Scientist: The target is the toxin HicA: MTRRQKLIEKAMNNPAGIRFKELCLLAEHMGFQKRGGKGSHVVYERDGVEEILTFQDHKGMAKPYQVKQMLAVIEKYRLGERE

The starting nanobody, numbered sequentially along its chain, is: QVQLVETGGGLVQPGGSLRLSCTASGFSLFLRATRWVRQAPGKGLEWLSGISSLLATTTYADSVKGRFTISRDNAKNTLYLQMNSLQPDDTAVYFCAAERLDRRIKPNPPPEYGYWGQGTQVTVSS

Folding the sequences together gives this model.
Amino acid sequence: MTRRQKLIEKAMNNPAGIRFKELCLLAEHMGFQKRGGKGSHVVYERDGVEEILTFQDHKGMAKPYQVKQMLAVIEKYRLGERE
Amino acid sequence: QVQLVETGGGLVQPGGSLRLSCTASGFSLFLRATRWVRQAPGKGLEWLSGISSLLATTTYADSVKGRFTISRDNAKNTLYLQMNSLQPDDTAVYFCAAERLDRRIKPNPPPEYGYWGQGTQVTVSS
């Protein structure tokens, strides 16, 4: 399993256990680019993906619902498997 | 080599239970939507249950809801179908299937179940 697939699996198994930086790294592995942020929030976008993702740094941890939002987008656009 | 192998079929009395297993090799099940389908003698394919890839959202046909439970063990790369309260009309060959990974993200892809197991026979009879 690749590093990105291991991170997907970690996020699936325990969304509440994902650090903020891990969620950002996951988005970057999926081809998202950081478009900015304000305060504890960062914004990610990717060409070919209609969703714009916002992540909050909550004392170093990601919010579980935002981890699930990332997983839903990976699932919807089938970003998790290499070809 | 991509492969799905079903096991756990057999002969069971009415009211009995079986657990079917489907072990994947060559790919990770959690990256794909998967499902169970059956074919009774002389009948077409009947979709029974599905589980989505990452969110693991489960769905069931009305005919099996409450009796069958789909689940997945990612560490064993195995899909399960727990079948309870089996009746003679559940007699069929049971197949697992996985969505073939396809680079087509848009438009909505056609329904494509590119990977299939060989099937396992379930017979419910006194």

Colleague: All structures and binding outcomes here are computed predictions, not laboratory observations.

Scientist: What does F30D+E99D+L101I do to the nanobody?

Colleague: Predicted affinity falls, so the start remains the incumbent, the best design so far. There, binder F30 lies against target M1, E9 and M12, binder E99 forms a salt bridge with target R78, and binder L101 touches target E81. The variant cannot be placed reliably, but trading a phenyl ring for a carboxylate beside target E9 plausibly costs nonpolar contact and adds repulsion.

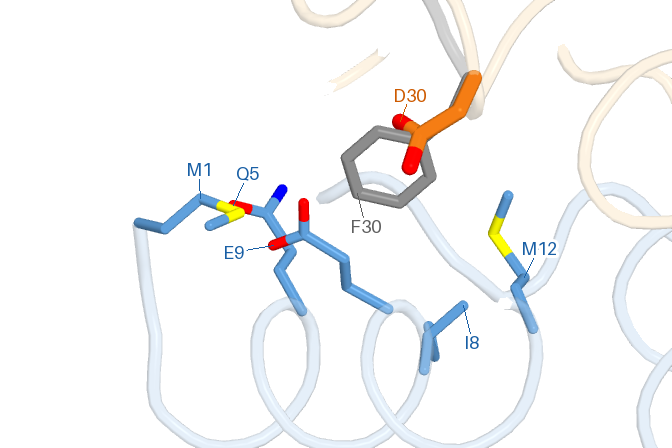
F30D on the earlier pose, with the old side chain gray, the new one orange, and target M1, E9, M12 and neighbours blue. Only one of the repeated predictions is pictured each time, with dashes for its possible hydrogen bonds; a bond that most other predictions lack is treated as absent in the text.

Scientist: What about F30H+R32Y+L55V?

Colleague: The modelled interaction gets weaker, with no dependable pose. Histidine is more polar than binder F30, tyrosine cannot keep binder R32's salt bridge to target E81, and valine is shorter than binder L55, which rests on target A72 and E75. Any of these could contribute.

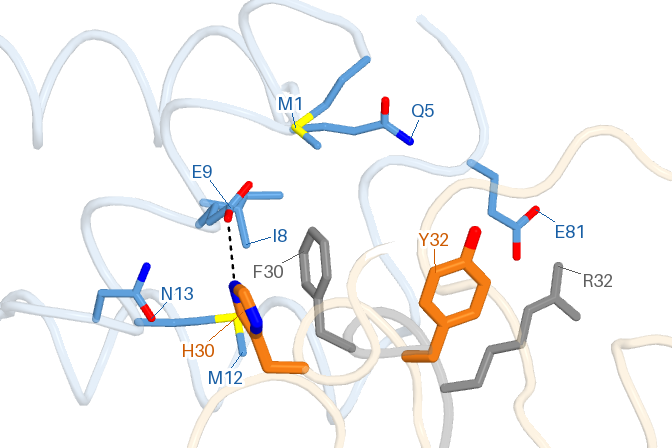
F30H+R32Y with target M1, E9, M12 and E81.

Scientist: And E99W+I105Q, both in CDR3?

Colleague: That is predicted to be harmful. It removes the charge paired with target R78 and puts a polar amide where isoleucine lies against target Y77. The new geometry is uncertain, and the two effects cannot be separated.

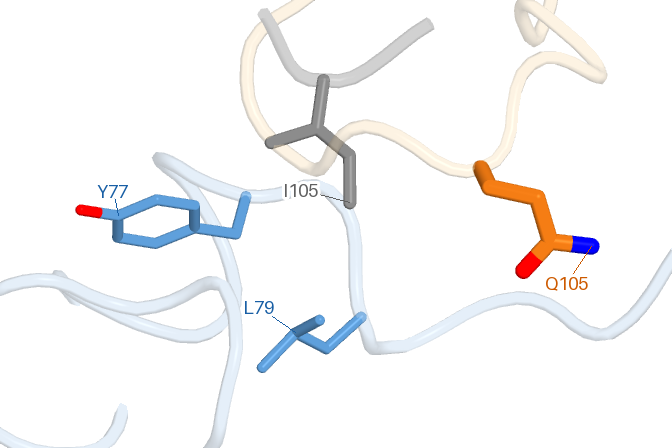
I105Q on the earlier pose, with target Y77 and L79.

Scientist: How does L54I+L55R+R103Y fare?

Colleague: Predicted affinity drops. In the incumbent's CDR2, L54 sits among target I8, L71, I74 and E75, and the backbones of binder L54 and L55 hydrogen-bond to E75. Binder R103 has no stable partner. A long, charged arginine at 55 may disturb that close fit, though no reliable pose confirms it.

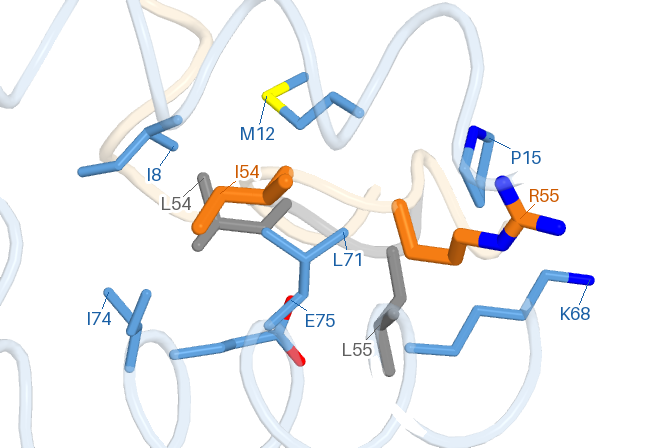
L54I+L55R on the earlier pose, with target I8, L71, I74 and E75.

Scientist: What happens with R32Y+K106L?

Colleague: The modelled interaction weakens, and the binder's placement is unresolved. Binder K106 only grazes target Y77, whereas binder R32 pairs with target E81, so losing the arginine is one possible cause.

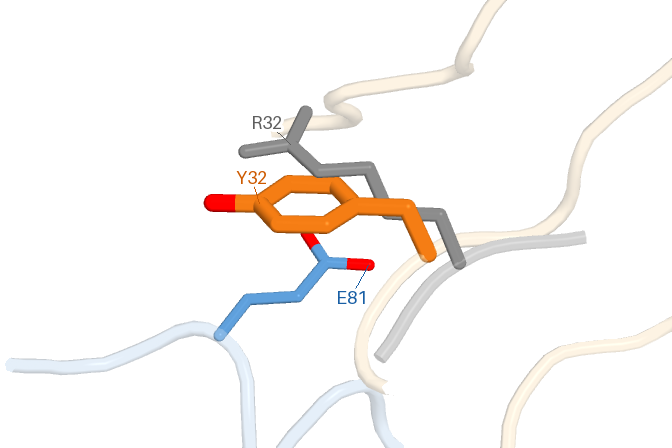
R32Y with target E81.

Scientist: And S52R+L101W?

Colleague: The pair is predicted to be harmful. Binder S52 lightly touches target E75, and binder L101 leans on target E81. Both replacements are much larger and may crowd the interface, even with acidic neighbours for the arginine. Without a trustworthy pose, that remains a guess.

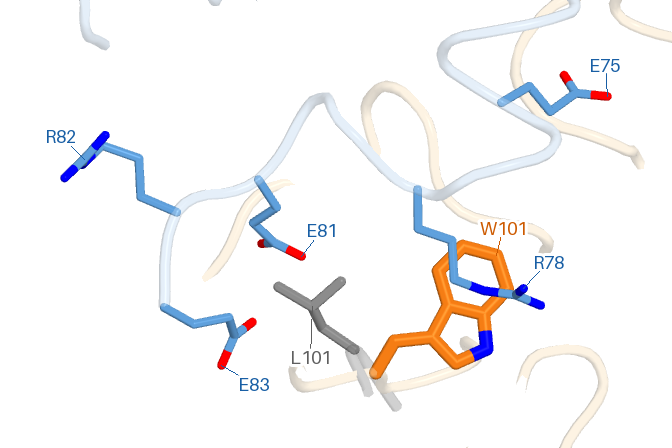
L101W on the earlier pose, with target R78, E81 and R82.

Scientist: What does R32K+S52P give?

Colleague: Lower predicted affinity, so the start is still the incumbent. Lysine keeps the charge facing target E81 but has less reach than arginine. Proline removes the hydroxyl near target E75 and restricts the CDR2 backbone. Either might matter, but the new contacts are uncertain.

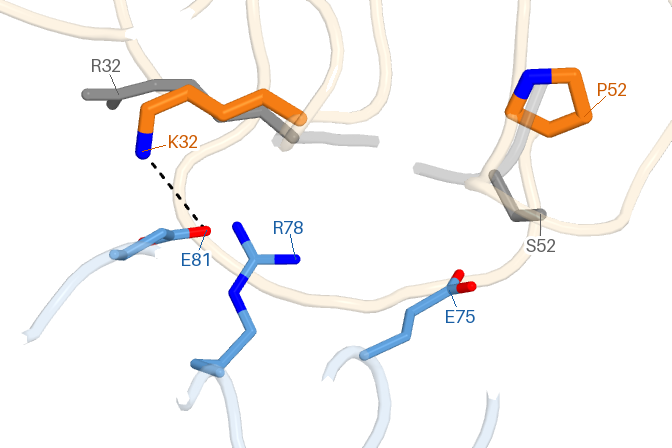
R32K+S52P with target E75, R78 and E81.

Scientist: How about S28R+L54I+K106I?

Colleague: Predicted affinity rises, and this becomes the incumbent. Where serine only brushes target M1, binder R28 rests against it and forms a salt bridge with target E9. Binder I54 keeps target L71, I74 and E75 while exchanging I8 for M12, and binder F30 picks up I8. Position 106 loses its faint contact with target Y77. The new charge pair and rearranged nonpolar contacts may both help, though neither is isolated.

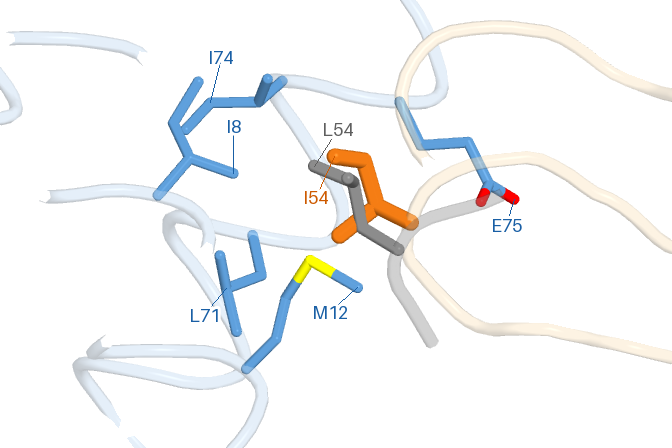
L54I with target I8, M12, L71, I74 and E75.

Scientist: On that background, what does L101S+I105R do?

Colleague: The modelled interaction gets stronger, and both changes carry forward. The contacts do not explain why. Binder S101 retains only a trace of leucine's contact with target E81, and binder R105 merely skims target R78, where isoleucine lies against both Y77 and R78.

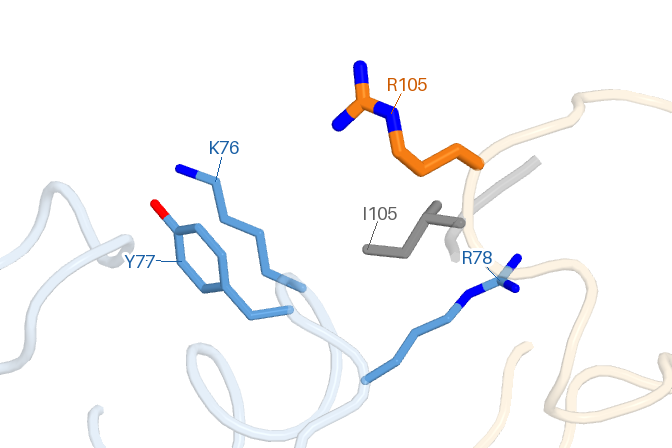
I105R with target K76, Y77 and R78.

Scientist: And L31H+R104T?

Colleague: Predicted affinity falls sharply, leaving no convincing pose. Binder L31 fits against target Q5 and G80, while binder R104 hardly meets target R78. Glycine lets a neighbour approach the helix backbone closely, and a polar ring may suit that spot less well than leucine.

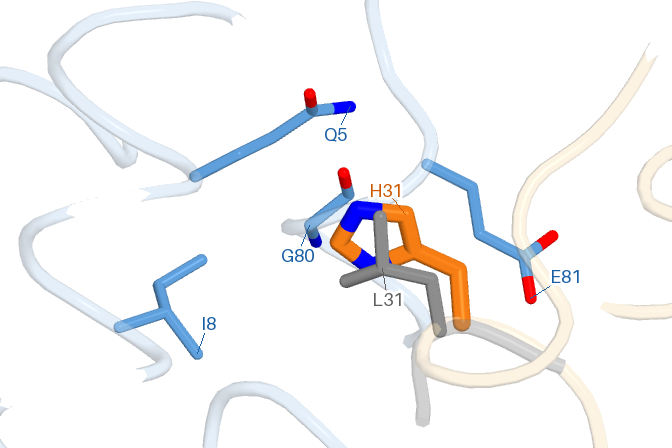
L31H with target Q5, I8, G80 and E81.

Scientist: What about L31Y+S52L+E99D?

Colleague: This is predicted to be very harmful. Tyrosine adds bulk beside target Q5 and G80, leucine lacks the hydroxyl of binder S52, which now hydrogen-bonds to target E75, and aspartate shortens the reach toward target R78. With the complex poorly defined, all three are suspects.

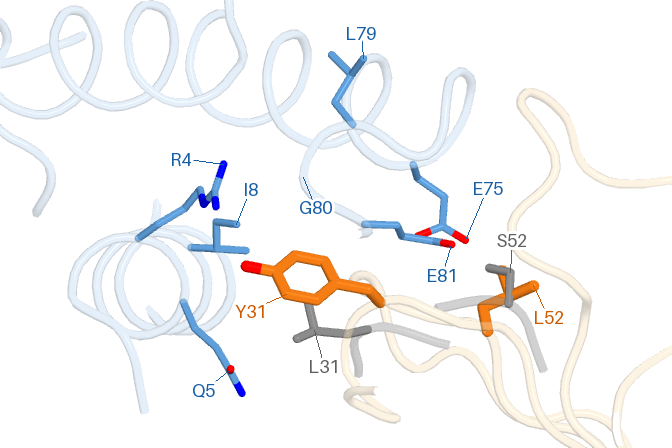
L31Y+S52L with target Q5, E75 and G80.

Scientist: How does the round with F30H+R103A+R104T go?

Colleague: The modelled interaction gets much weaker, with no settled placement. Both binder arginines only graze target R78, but binder F30 spans target M1, I8, E9 and M12. Losing phenylalanine seems the likelier cause, consistent with earlier rounds, although the loss of positive charge could also count.

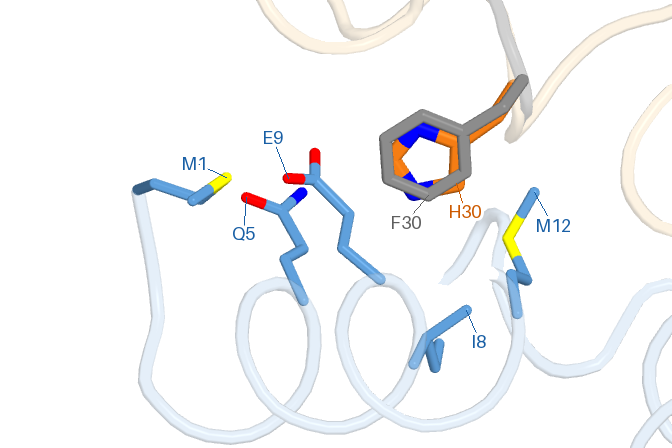
F30H with target M1, I8, E9 and M12.

Scientist: And F30N+L55H?

Colleague: There is a large fall in predicted affinity. Two hydrophobic side chains become more polar, one facing target I8 and M12, the other target A72 and E75. They probably cover those surfaces less well, though the variant's own contacts cannot be established.

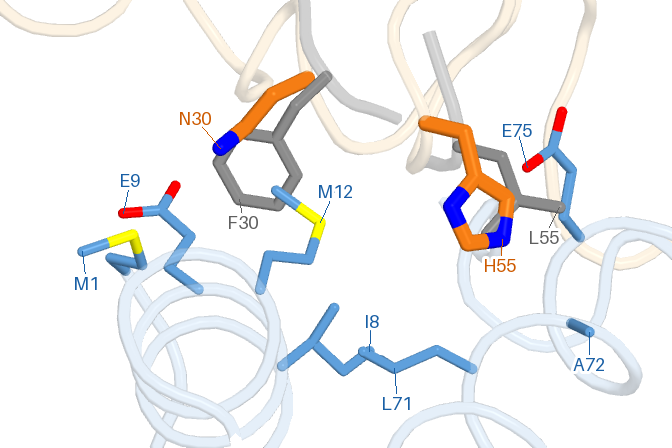
F30N+L55H with target I8, M12, A72 and E75.

Scientist: What comes of R103K+R105K?

Colleague: It is predicted to be helpful and gives the new incumbent. Binder K103 still just brushes target R78, and binder K105 has no lasting contact. Elsewhere, binder R32 regains its salt bridge with target E81, and binder R100 makes a backbone hydrogen bond to target R78. Since charge is unchanged, the benefit may come indirectly from how the loop settles.

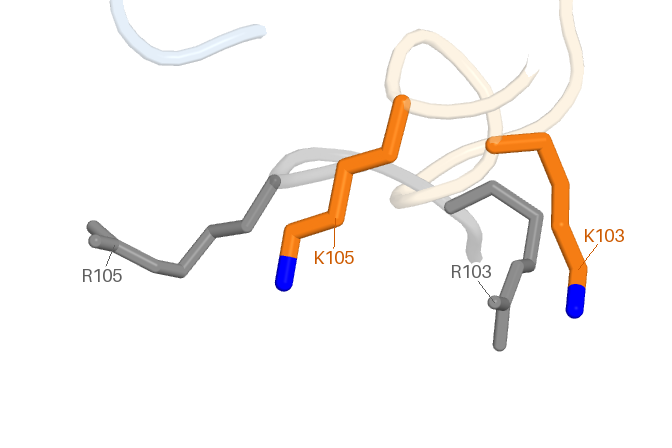
R103K+R105K, with the earlier binder on the variant's pose and no target residue near enough to draw.

Scientist: What about D102S+K105I?

Colleague: Predicted affinity rises, and both changes are kept. Unlike the lysine, binder I105 nestles among target R46, G48, Y77, L79 and R82. Position 102 shifts its light contact from target R78 to E81 and R82. Binder P107 gains contact with target K76, and binder E99 lies against target R78, though also near the like-charged E81. Binder R100 loses its hydrogen bond, and binder R32 its close fit with E81. Burying isoleucine plausibly outweighs these costs, but D102S may contribute.

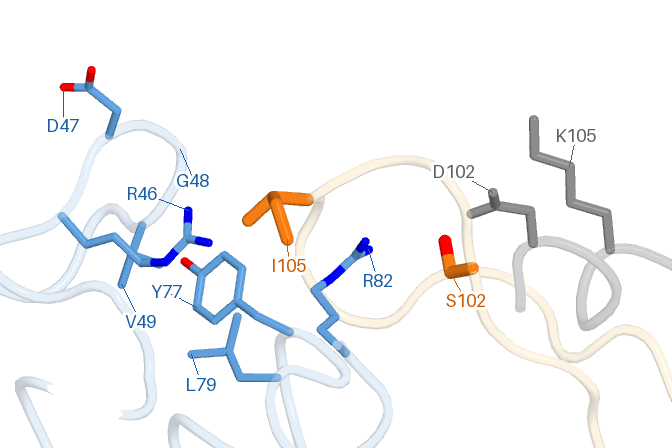
D102S+K105I, with the earlier binder on the variant's pose, beside target R46, G48, Y77, L79 and R82.

Scientist: And I105R+I106P?

Colleague: The modelled interaction gets weaker. Binder R105 gives up isoleucine's contacts and sits near target R78, another positive charge. Position 106 loses its slight touch on target K76 and Y77, binder P107 loses both too, and binder E99 fits less closely against R78, although binder R28 regains its bridge to target E9. I105R also appears in an earlier favorable pair, so its cost probably depends on context: here isoleucine has a fuller site to lose, and proline may reshape the loop.

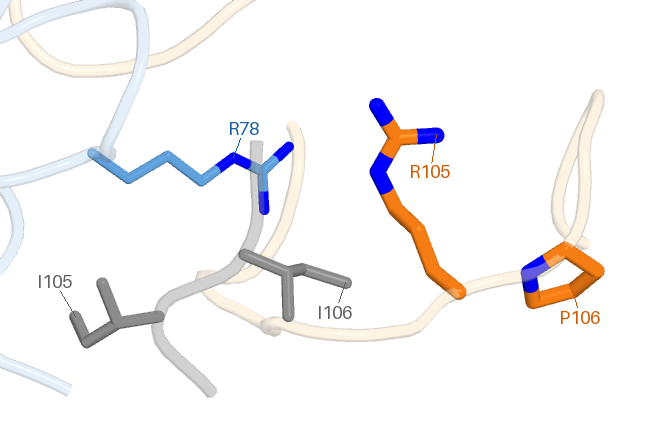
I105R+I106P, with the earlier binder on the variant's pose, beside target R78.

Scientist: What does F30Y+K103Y do?

Colleague: Predicted affinity falls steeply. Binder Y30 keeps target I8, E9 and M12 and adds a hydrogen bond to E9, but both it and binder R28 lose target M1. Position 103 grazes target R82 either way. The hydroxyl may displace CDR1 from M1, though the contacts do not fully explain so large a drop.

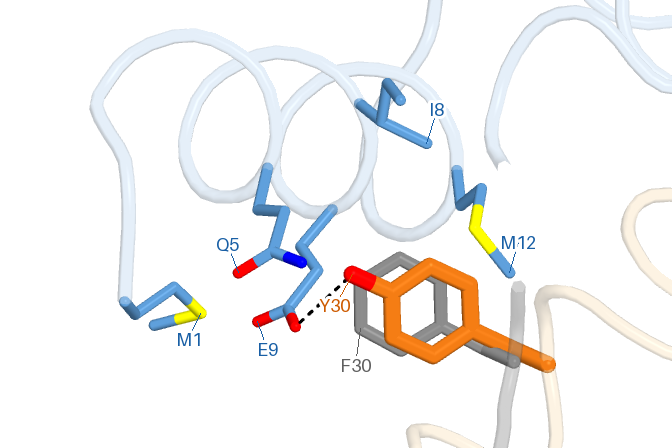
F30Y with target M1, I8, E9 and M12.

Scientist: And S53K+L55N?

Colleague: The modelled interaction becomes far weaker, and no pose is dependable. Binder S53 lightly meets target E75, while binder L55 covers target A72 and E75. Lysine offers a complementary charge but may be too long for this spot, and asparagine sacrifices leucine's nonpolar surface.

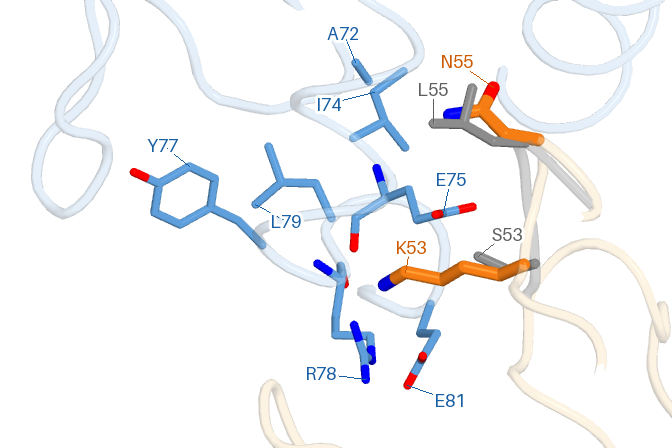
S53K+L55N on the earlier pose, with target A72, I74 and E75.

Scientist: Which design ranks highest overall?

Colleague: The incumbent from the D102S+K105I round, with a confidently modelled interface and far stronger predicted binding than the start. It carries S28R+L54I+L101S+D102S+R103K+K106I, with position 105 back at isoleucine: QVQLVETGGGLVQPGGSLRLSCTASGFRLFLRATRWVRQAPGKGLEWLSGISSILATTTYADSVKGRFTISRDNAKNTLYLQMNSLQPDDTAVYFCAAERSSKRIIPNPPPEYGYWGQGTQVTVSS

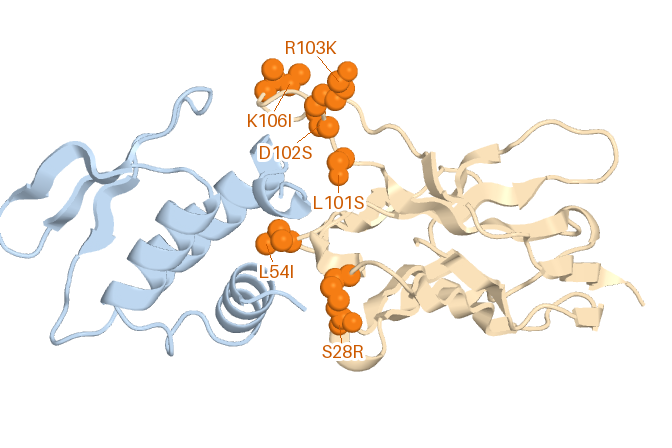
The whole final complex, with the target pale blue, the binder pale orange and side chains differing from the start as orange spheres.

Scientist: So what does HicA want from a binder?

Colleague: The predictions favor hydrophobic contacts from all three binder loops, supported by well-placed polar groups. Because the changes come in combinations, each positional preference is an inference.

In CDR1, they favor phenylalanine at 30 against target M1, I8, E9 and M12, leucine at 31 against target Q5 and G80, and arginine at 28 beside target M1. In CDR2, they favor aliphatic side chains at 54 and 55 along the target helix from L71 to E75, with their backbones and binder S52 hydrogen-bonding to E75. In CDR3, they favor glutamate at 99 for target R78 and isoleucine at 105 beside target Y77 and L79, while binder P107, N108 and P109 hold target K76 to R78. Serine suffices at 101 and 102.

They disfavor polar replacements at binder 30, 31 and 55, even tyrosine for F30, as well as bulk at 52 or 53 and shortening or removing the acid at 99.